# Substitutions in a nanobody against a SpoIIAA-like protein

The target is a SpoIIAA-like protein from Maricaulis.

Target sequence: MAPKTCDILVDPAKQIALIDVFGAATIPCLMQAFGELGDHADWDPGFDIMILIGDAPGLESFTLATMEELQAFMRPWNQANRTGARPRTAFVCPDDLKRVIAELWAAMNSPDHWPVEIGVFVTRRQAASWLAQAPL

Starting nanobody, numbered sequentially along the chain: EVQVVESGGGLVQPGGSLRLSCAASGFSSAFSLYTIGWYRQAPGNQHERVAIIYDDGGTLYPDSVKGRFTISRDNAKNTGYLQMNSLKSEDTAVYYCAARDADYSSRTYWGQGTQVTVSS

The two are predicted to dock like this:
């Protein structure tokens, strides 16, 4: 049986949910993680999300077609589960190739087309600093 | 090179207690800047996270162990701990310590595991 690849950690004090990817970072893994987050007892629709990719493999196999499939899942999920004034999702991707993929995702899902602002960062501290700023 | 080594496993009766240790070495930066996690795997089962402690001291547990397991750290000794109380046969597994710097900018460092067996 394949091991679990993502953990969900909700921190109400910081008003942030973490998706900690410690196995393969695949679209099914991300869909499952967001599904679990939406059902998490401590989740609040006003919280921001931080996705910690780190050294996890898998993003290098993403295509535009699979990103479009993920977008079709995420749009209704965001509408149902995120109600902040400008909810934000931060990706932490220290690897250059994985970060390029995350930046493509952010471009496909700009705030003009999608209710969530997406940021891509090299370190968790950079992402945390961005999320600590007041939303627009 | 960062290394983590687990210890403290063993055979214990149901209802008993064990304390696991995760000794860490080889850091280029302070141990206090690392997130420490404990995972377990029983034969034929998936890995399960049982505790995590962040660099700021925050902790999280799944419902399966909440109230029975306590993660802590002693930054002066470069050591993380897992206190396991009220042990059940379902807790039988190999327990692994994992360390990752607080920025998640490096790989995750895994120990080789320590066996915990809960049996009468």
């Amino acid at each position: 049986m394949a091991p679990k690849t993502c953990d969900i950690l909700v921190d109400p004090a910081k008003q942030i949910a973490l998706i900690d990817v410690f196995g393969a970072a695949t679209i099914p893994c991300l869909m499952q993680a967001f599904g679990e987050l939406g059902d998490h007892a401590d989740w609040d629709p006003g919280f921001d999300i931080m996705i910690l990719i780190g050294d996890a493999p898998g993003l290098e196999s993403f295509t535009l077609a699979t990103m479009e499939e993920l977008q079709a899942f995420m749009r209704p999920w965001n509408q149902a589960n995120r109600t902040g004034a400008r909810p934000r999702t931060a990706f932490v991707c220290p690897d250059d190739l994985k970060r390029v993929i995350a930046e493509l995702w952010a471009a496909m899902n700009s705030p003009d087309h999608w209710p969530v602002e997406i940021g891509v960062f090299v370190t968790r501290r950079q992402a945390a600093s961005w999320l600590a700023q007041a939303p627009l | 090179e960062v290394q983590v080594v687990e210890s403290g496993g063993g055979l214990v009766q149901p209802g008993g207690s064990l304390r696991l240790s995760c000794a860490a070495s080889g850091f280029s930066s302070a141990f206090s800047l690392y997130t420490i996690g404990w995972y377990r795997q029983a034969p034929g089962n998936q890995h399960e996270r049982v505790a995590i402690i962040y660099d700021d001291g925050g902790t999280l547990y799944p419902d399966s162990v909440k109230g029975r397991f306590t993660i802590s750290r002693d930054n002066a000794k470069n050591t993380g701990y897992l206190q396991m109380n009220s042990l059940k046969s379902e807790d039988t597994a190999v327990y692994y310590c994992a360390a990752r710097d607080a920025d998640y900018s490096s790989r995750t460092y895994w120990g080789q595991g320590t066996q915990v067996t809960v049996s009468s």

All structures and effects on binding are computed estimates, and none has been measured.

## Trial 1: L60->V

In the computational screen, L60->V is predicted to strengthen binding greatly. In CDR2, leucine rests against target L9, whereas valine meets both D7 and L9, so the shorter, branched side chain may fit this strand better. Elsewhere, binder Q46 and Y54 gain packing against target P3 and D20, respectively. Binder D56 and R100 lose their salt bridges to target K14 and D20, and D56 approaches the like-charged target D11. This variant becomes the parent sequence.

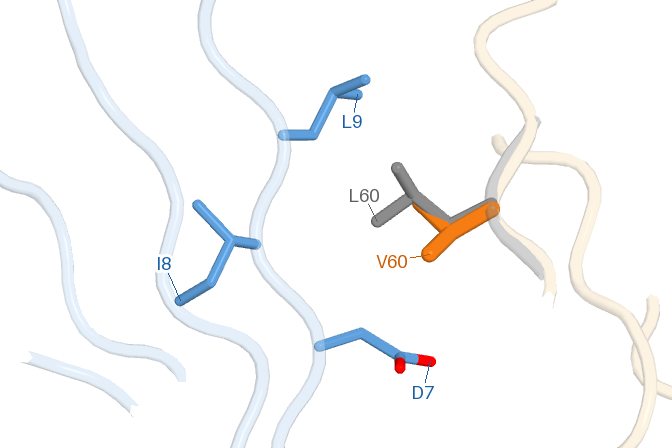
L60->V near target D7, I8 and L9, with the old binder laid onto the new pose, the old side chain gray, the new one orange and target residues blue. These views use one predicted model apiece and draw its polar contacts as dashes; the description keeps to bonds found in a majority of the models.

## Trial 2: S105->P

For S105->P, the prediction is reduced binding. Serine in CDR3 only grazes target P94, while the proline ring packs against V92 and P94. Binder R100 regains its salt bridge, but binder Y104 trades target L52 for V122, and binder T108 loses its hydrogen bond to target D55. These losses may outweigh the added contacts. The parent sequence is retained.

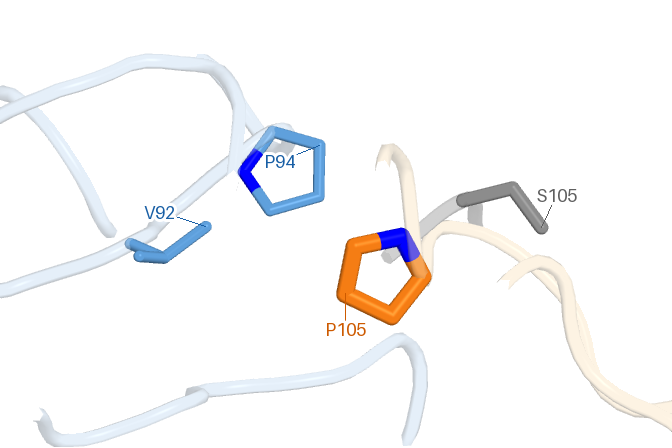
S105->P beside target V92 and P94, with the old binder laid onto the new pose.

## Trial 3: R100->F, S105->V and T108->E

Introduced into the parent sequence, R100->F, S105->V and T108->E produce a large predicted loss in binding. Within CDR3, V105 reaches target L52, but F100 gives up arginine's marginal contact with target G54 and D55, and E108 loses the hydrogen bond to target D55. The pose shifts, separating binder Y39 from target F22 and binder Y104 from target L52. No single substitution can be blamed, and none is kept.

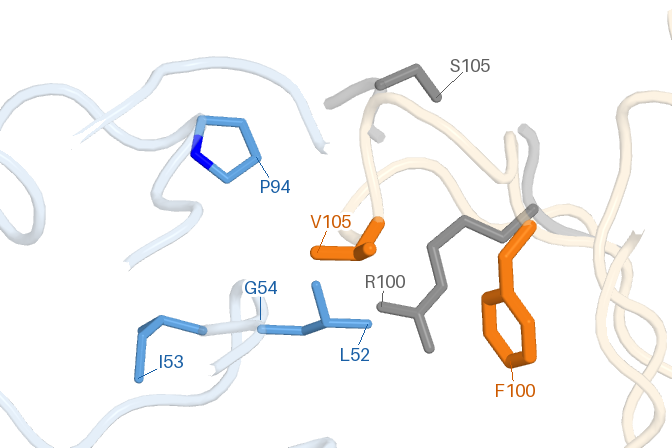
S105->V and R100->F with target L52, I53, G54 and P94, the old binder overlaid on the new pose.

## Trial 4: S106->D

In this binder, S106->D is a predicted setback for binding. Neither serine nor aspartate makes a stable target contact from this CDR3 position, so the contacts do not explain the result. The parent sequence keeps S106.

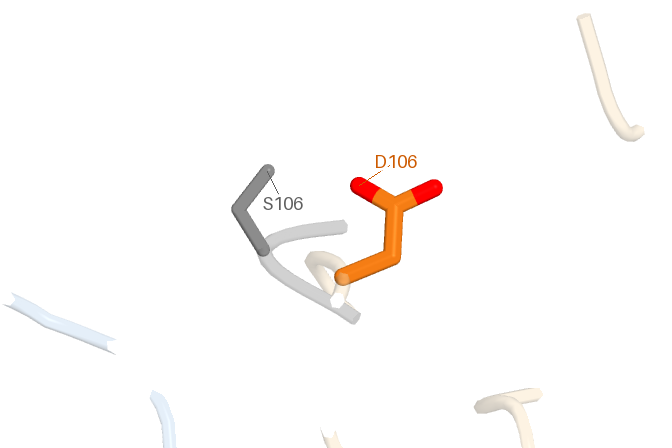
S106->D, with no target residue close enough to be drawn.

## Trial 5: L33->F, D56->T and S106->D

Together, L33->F, D56->T and S106->D are expected to disfavor complex formation. Binder positions 33, in CDR1, and 106 have no lasting contact before or after. Threonine at 56 removes a negative charge near target D11 and brushes target R124, while framework Y39 loses its packing on target F22. That lost aromatic contact may contribute, but its cause is not isolated. The set is discarded.

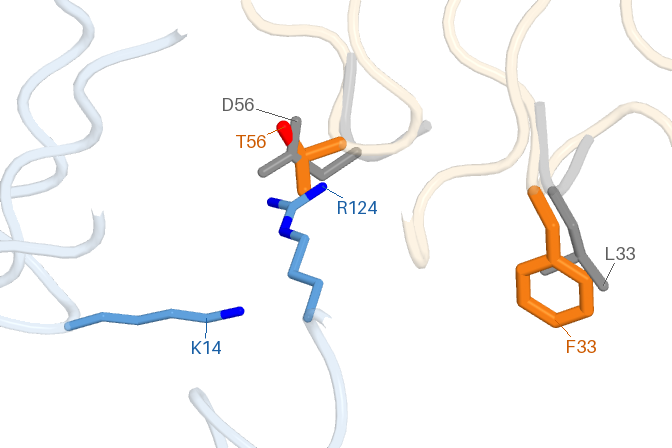
D56->T and L33->F with target K14 and R124.

## Trial 6: D56->T

Screened alone, D56->T is predicted to weaken binding greatly. The CDR2 aspartate lies near target D11, and threonine finds no stable partner. Removing one of two neighboring like charges would ordinarily help, so the contacts leave this loss unexplained. D56 stays in the parent sequence.

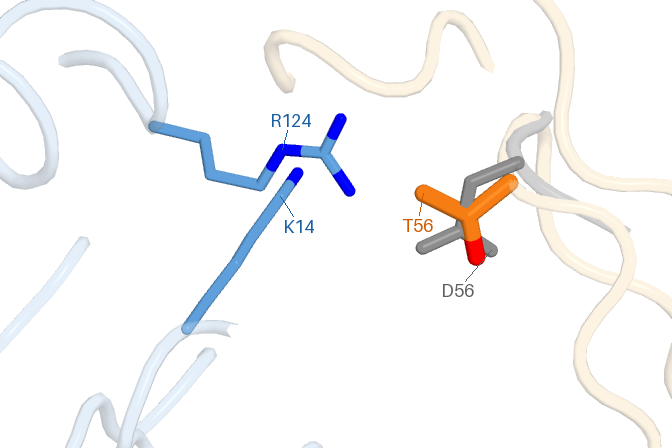
D56->T with target K14 and R124.

## Trial 7: V60->L and Y104->L

For V60->L with Y104->L, the prediction is sharply reduced binding. In the parent sequence, V60 contacts target D7 and L9, and Y104 in CDR3 lies against target L52, G54 and V92. The variant cannot be placed reliably on the target, so its contacts are unknown. Undoing the valine of trial 1 plausibly contributes, but the effect of losing the aromatic ring cannot be separated from it. Neither substitution is kept.

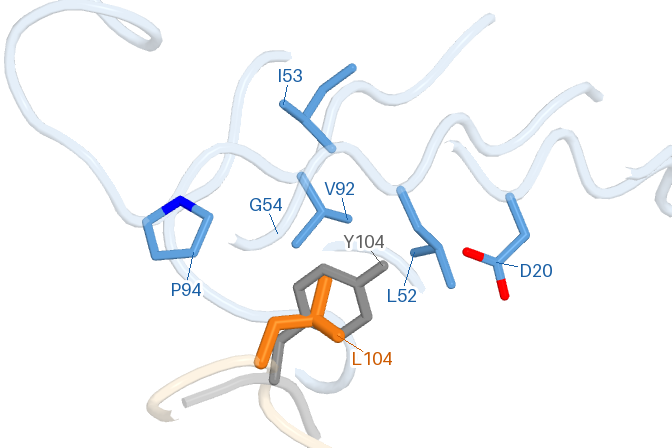
Y104->L with target D20, L52, I53, G54, V92 and P94.

## Trial 8: S106->H

Introduced into the parent sequence, S106->H produces a large computed loss in binding. Serine has no persistent target contact, and the histidine variant's placement is too uncertain to interpret. The bulkier ring might disturb CDR3, but no contact establishes this. The parent sequence is unchanged.

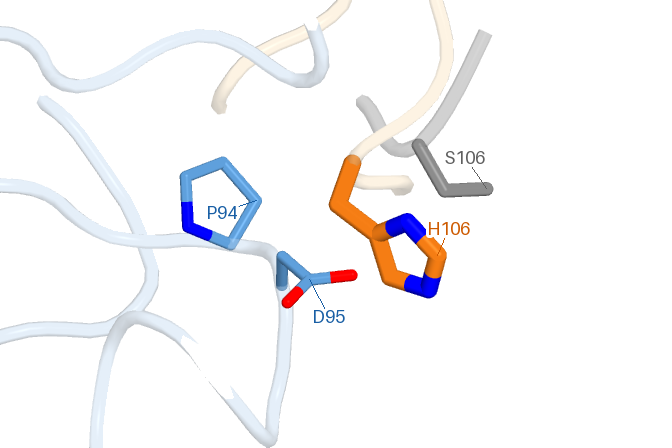
S106->H with target P94 and D95.

## Trial 9: T35->D and S106->D

In this binder, T35->D with S106->D is a large predicted improvement for binding. T35 in CDR1 has no stable partner, whereas D35 forms a salt bridge with target R124. Binder D106 only skims target P94. Binder D56 and R100 recover their salt bridges, although R100 now lies near the like-charged R124. Binder D103 loses hydrogen bonding to R124, and binder Y104 leaves target L52.

The variant differs from that of trial 4 only by T35->D, which points to the new charge pair as the likely source of the gain. Both substitutions enter the parent sequence.

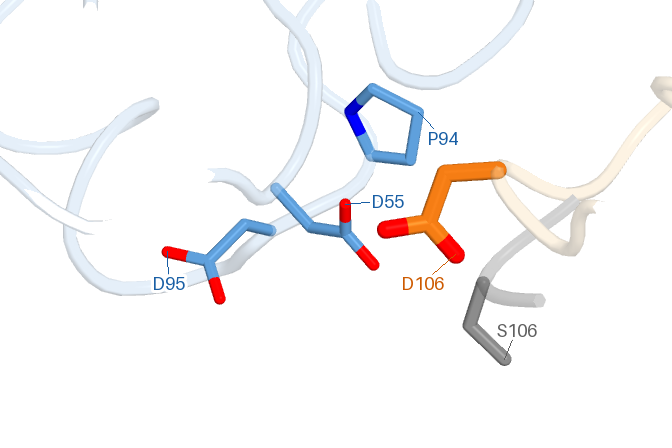
S106->D with target D55, P94 and D95.

## Trial 10: D56->Y

D56->Y is expected to disfavor complex formation. Tyrosine packs against target L9 and removes the like charge near target D11, but it forfeits the salt bridge to target K14. The new hydrophobic contact apparently does not compensate. The parent sequence keeps D56.

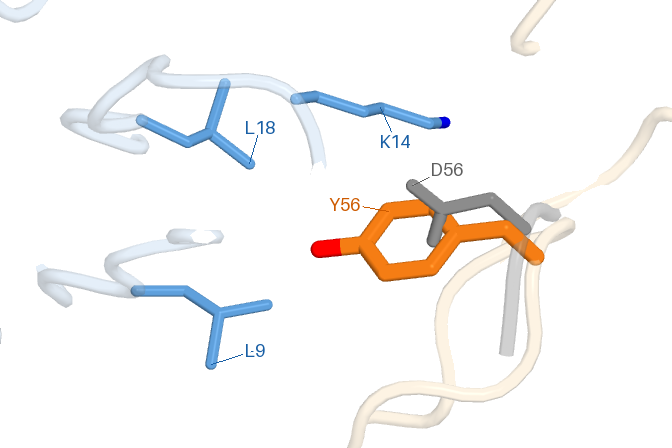
D56->Y with target L9, K14 and L18.

## Trial 11: Y104->Q

In the screen, Y104->Q is predicted to leave binding about the same. In this parent sequence the tyrosine makes only glancing contact with target T123, and glutamine does likewise. The aromatic ring seems to contribute little in this arrangement of CDR3. Y104 is retained.

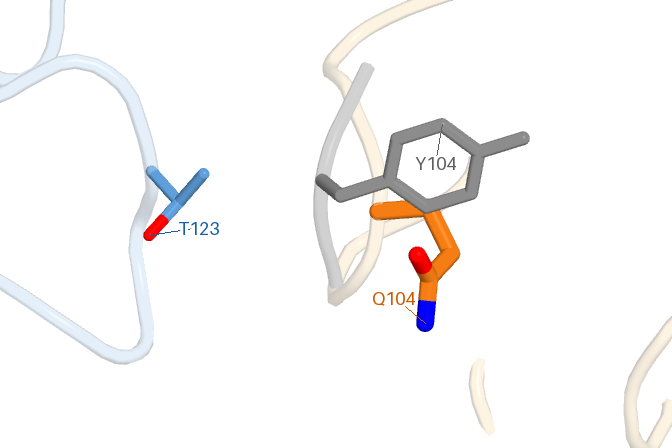
Y104->Q beside target T123.

## Trial 12: D106->K

For D106->K, the prediction is essentially no effect on binding. Aspartate's faint contact with target P94 disappears, and lysine finds no replacement. Tolerance of a charge reversal suggests that the negative charge at 106 is not what helps in trial 9. The substitution is not carried forward.

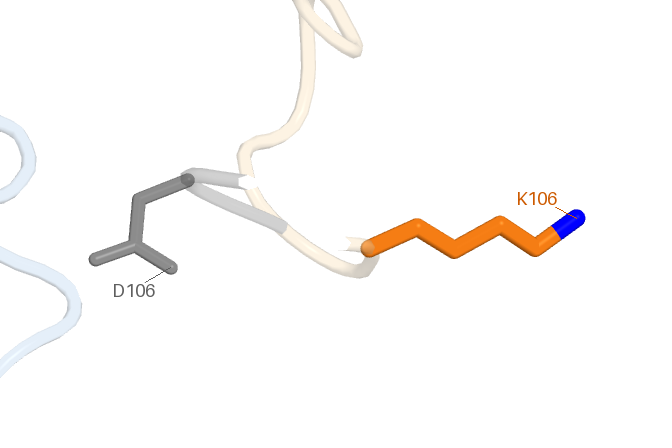
D106->K, with the old binder laid onto the new pose and no target residue near enough to draw.

## Trial 13: D56->T, S105->P and D106->N

Introduced into the parent sequence, D56->T, S105->P and D106->N produce a predicted gain in binding. Where S105 has no stable contact, proline settles against the largely hydrophobic patch of target L52, I53, V92 and P94. N106 packs against target D55 and P94, perhaps because a neutral amide approaches that acidic residue more easily than aspartate does. Binder D103 regains a backbone hydrogen bond with target R124, and binder Y104 packs against target V122 and T123. T56 gives up the salt bridge to target K14.

D56->T and S105->P are each unfavorable alone in an earlier parent sequence, so context appears to matter and the credit belongs to the combination. All three are carried forward.

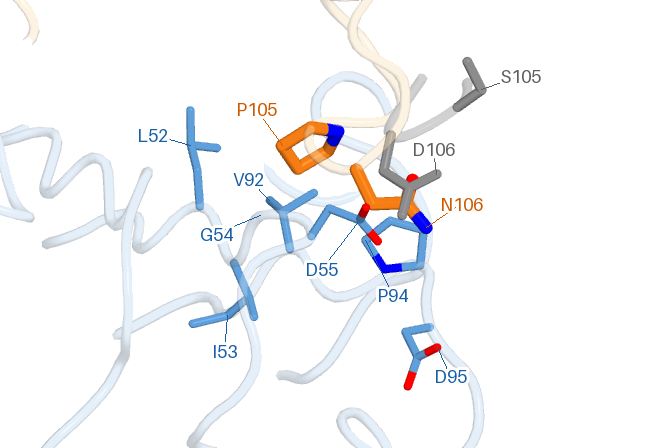
D106->N and S105->P with target L52, I53, D55, V92 and P94.

## Trial 14: D103->N and P105->V

In this binder, D103->N with P105->V is a neutral change for predicted binding. In CDR3, N103 loses the salt bridge to target R125 but keeps the packing on T123 and R125 and extends the hydrogen bonding to the target backbone. V105 holds target L52 and P94 while releasing I53 and V92, and binder Y39 and Y104 lose some packing. The salt bridge may be dispensable while the backbone bonds persist. The parent sequence stands.

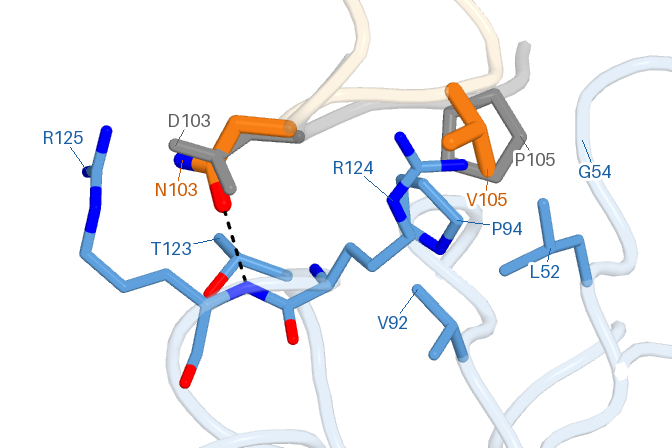
D103->N and P105->V with target L52, P94, T123, R124 and R125.

## Trial 15: D103->E and P105->A

D103->E with P105->A is expected to disfavor complex formation. The longer glutamate preserves the salt bridge to target R125 but loses the packing on T123 and the hydrogen bonds to the target backbone. Alanine scarcely reaches target P94, leaving proline's hydrophobic patch uncovered. Binder Y104 and N106 also separate from target V122 and D55, respectively. Either substitution could account for the loss, and neither is kept.

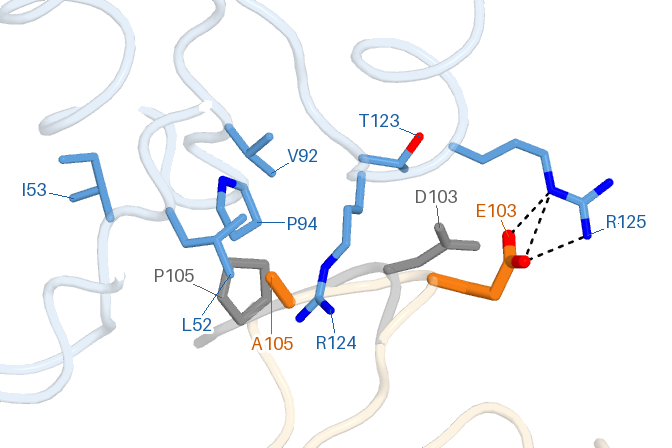
D103->E and P105->A with target L52, I53, V92, P94 and T123 to R125.

## Trial 16: A102->E, D103->E and N106->T

Screened together, A102->E, D103->E and N106->T are predicted to weaken binding. E102 keeps alanine's backbone hydrogen bond to target R124 and adds packing there, while T106 adds contact with target G54. However, E103 again retains the salt bridge without the backbone hydrogen bonds, and binder P105 lifts away from target L52 and I53. The resemblance to trial 15 casts suspicion on glutamate at 103 without isolating it. The set is discarded.

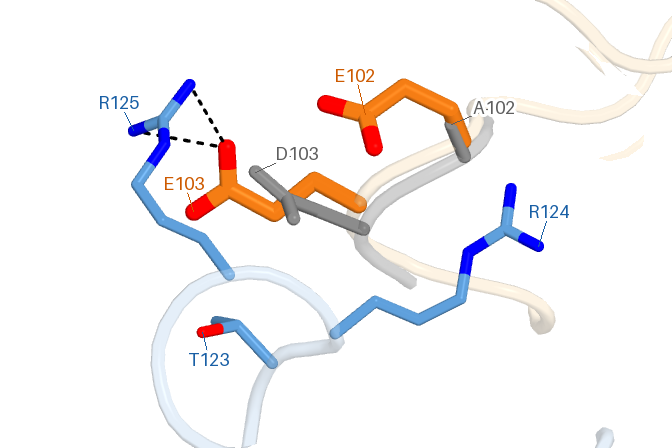
D103->E and A102->E with target T123, R124 and R125.

## Trial 17: R100->F

For R100->F, the prediction is greatly reduced binding. Arginine forms a salt bridge with target D20 despite lying near target R124, whereas phenylalanine has no stable contact. Binder Y39 also loses target F22, and binder A102 loses its backbone hydrogen bond to R124. Arginine may therefore help position the binder as well as pair with D20. R100 is retained.

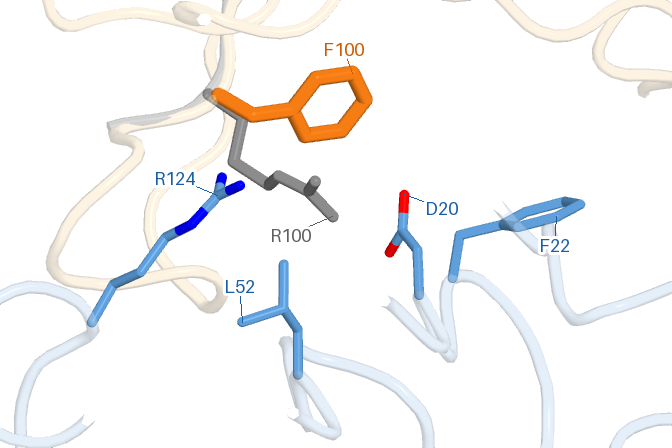
R100->F with target D20, F22, L52 and R124.

## Trial 18: Y54->R

Introduced into the parent sequence, Y54->R produces a computed loss in binding. The CDR2 tyrosine lies across target L9, L18 and D20 and hydrogen bonds to D20. Arginine keeps the leucine contacts but loses D20 and brings a positive charge near target R124, which probably outweighs the packing gained elsewhere. The parent sequence keeps Y54.

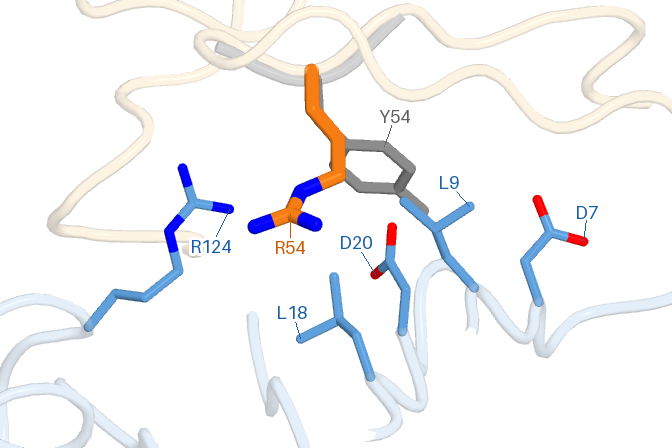
Y54->R with target D7, L9, L18, D20 and R124.

## Final design and target preferences

The best design is the variant from trial 13, carrying T35->D, D56->T, L60->V, S105->P and S106->N relative to the start. It is predicted to bind far better than the starting nanobody, and its interface is modelled with confidence.

Final sequence: EVQVVESGGGLVQPGGSLRLSCAASGFSSAFSLYDIGWYRQAPGNQHERVAIIYDTGGTVYPDSVKGRFTISRDNAKNTGYLQMNSLKSEDTAVYYCAARDADYPNRTYWGQGTQVTVSS

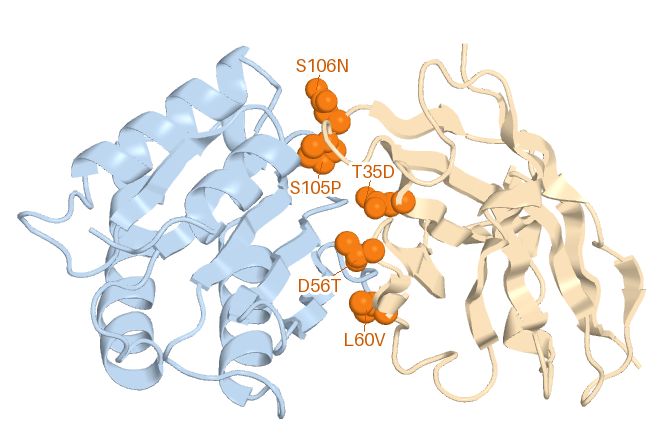
The final complex, with the target pale blue, the binder pale orange and side chains that differ from the start as orange spheres.

The predictions favor a binder that complements target R124 and D20. Aspartates at binder positions 35 and 55 pair with R124, while binder R49 and R100 pair with D20. On the target strands, the preference is for a compact valine at binder position 60 and a tyrosine at 54, which combines packing with a hydrogen bond. Framework Y39 and R49 cover target F22.

In CDR3, the predictions favor backbone hydrogen bonding from positions 102 and 103 to target R124, with a short polar side chain, aspartate or asparagine, at 103. In the final context, proline or valine at binder position 105 covers the patch around target L52 and P94, beside a neutral asparagine at 106.

The predictions argue against phenylalanine at binder position 100, arginine at 54, tyrosine at 56 and histidine at 106. Glutamate at 103 and alanine at 105 are also suspect, although tested only in combinations. Threonine at 56 and proline at 105 are favored only as part of a set, so they are best evaluated together with the other substitutions in the design.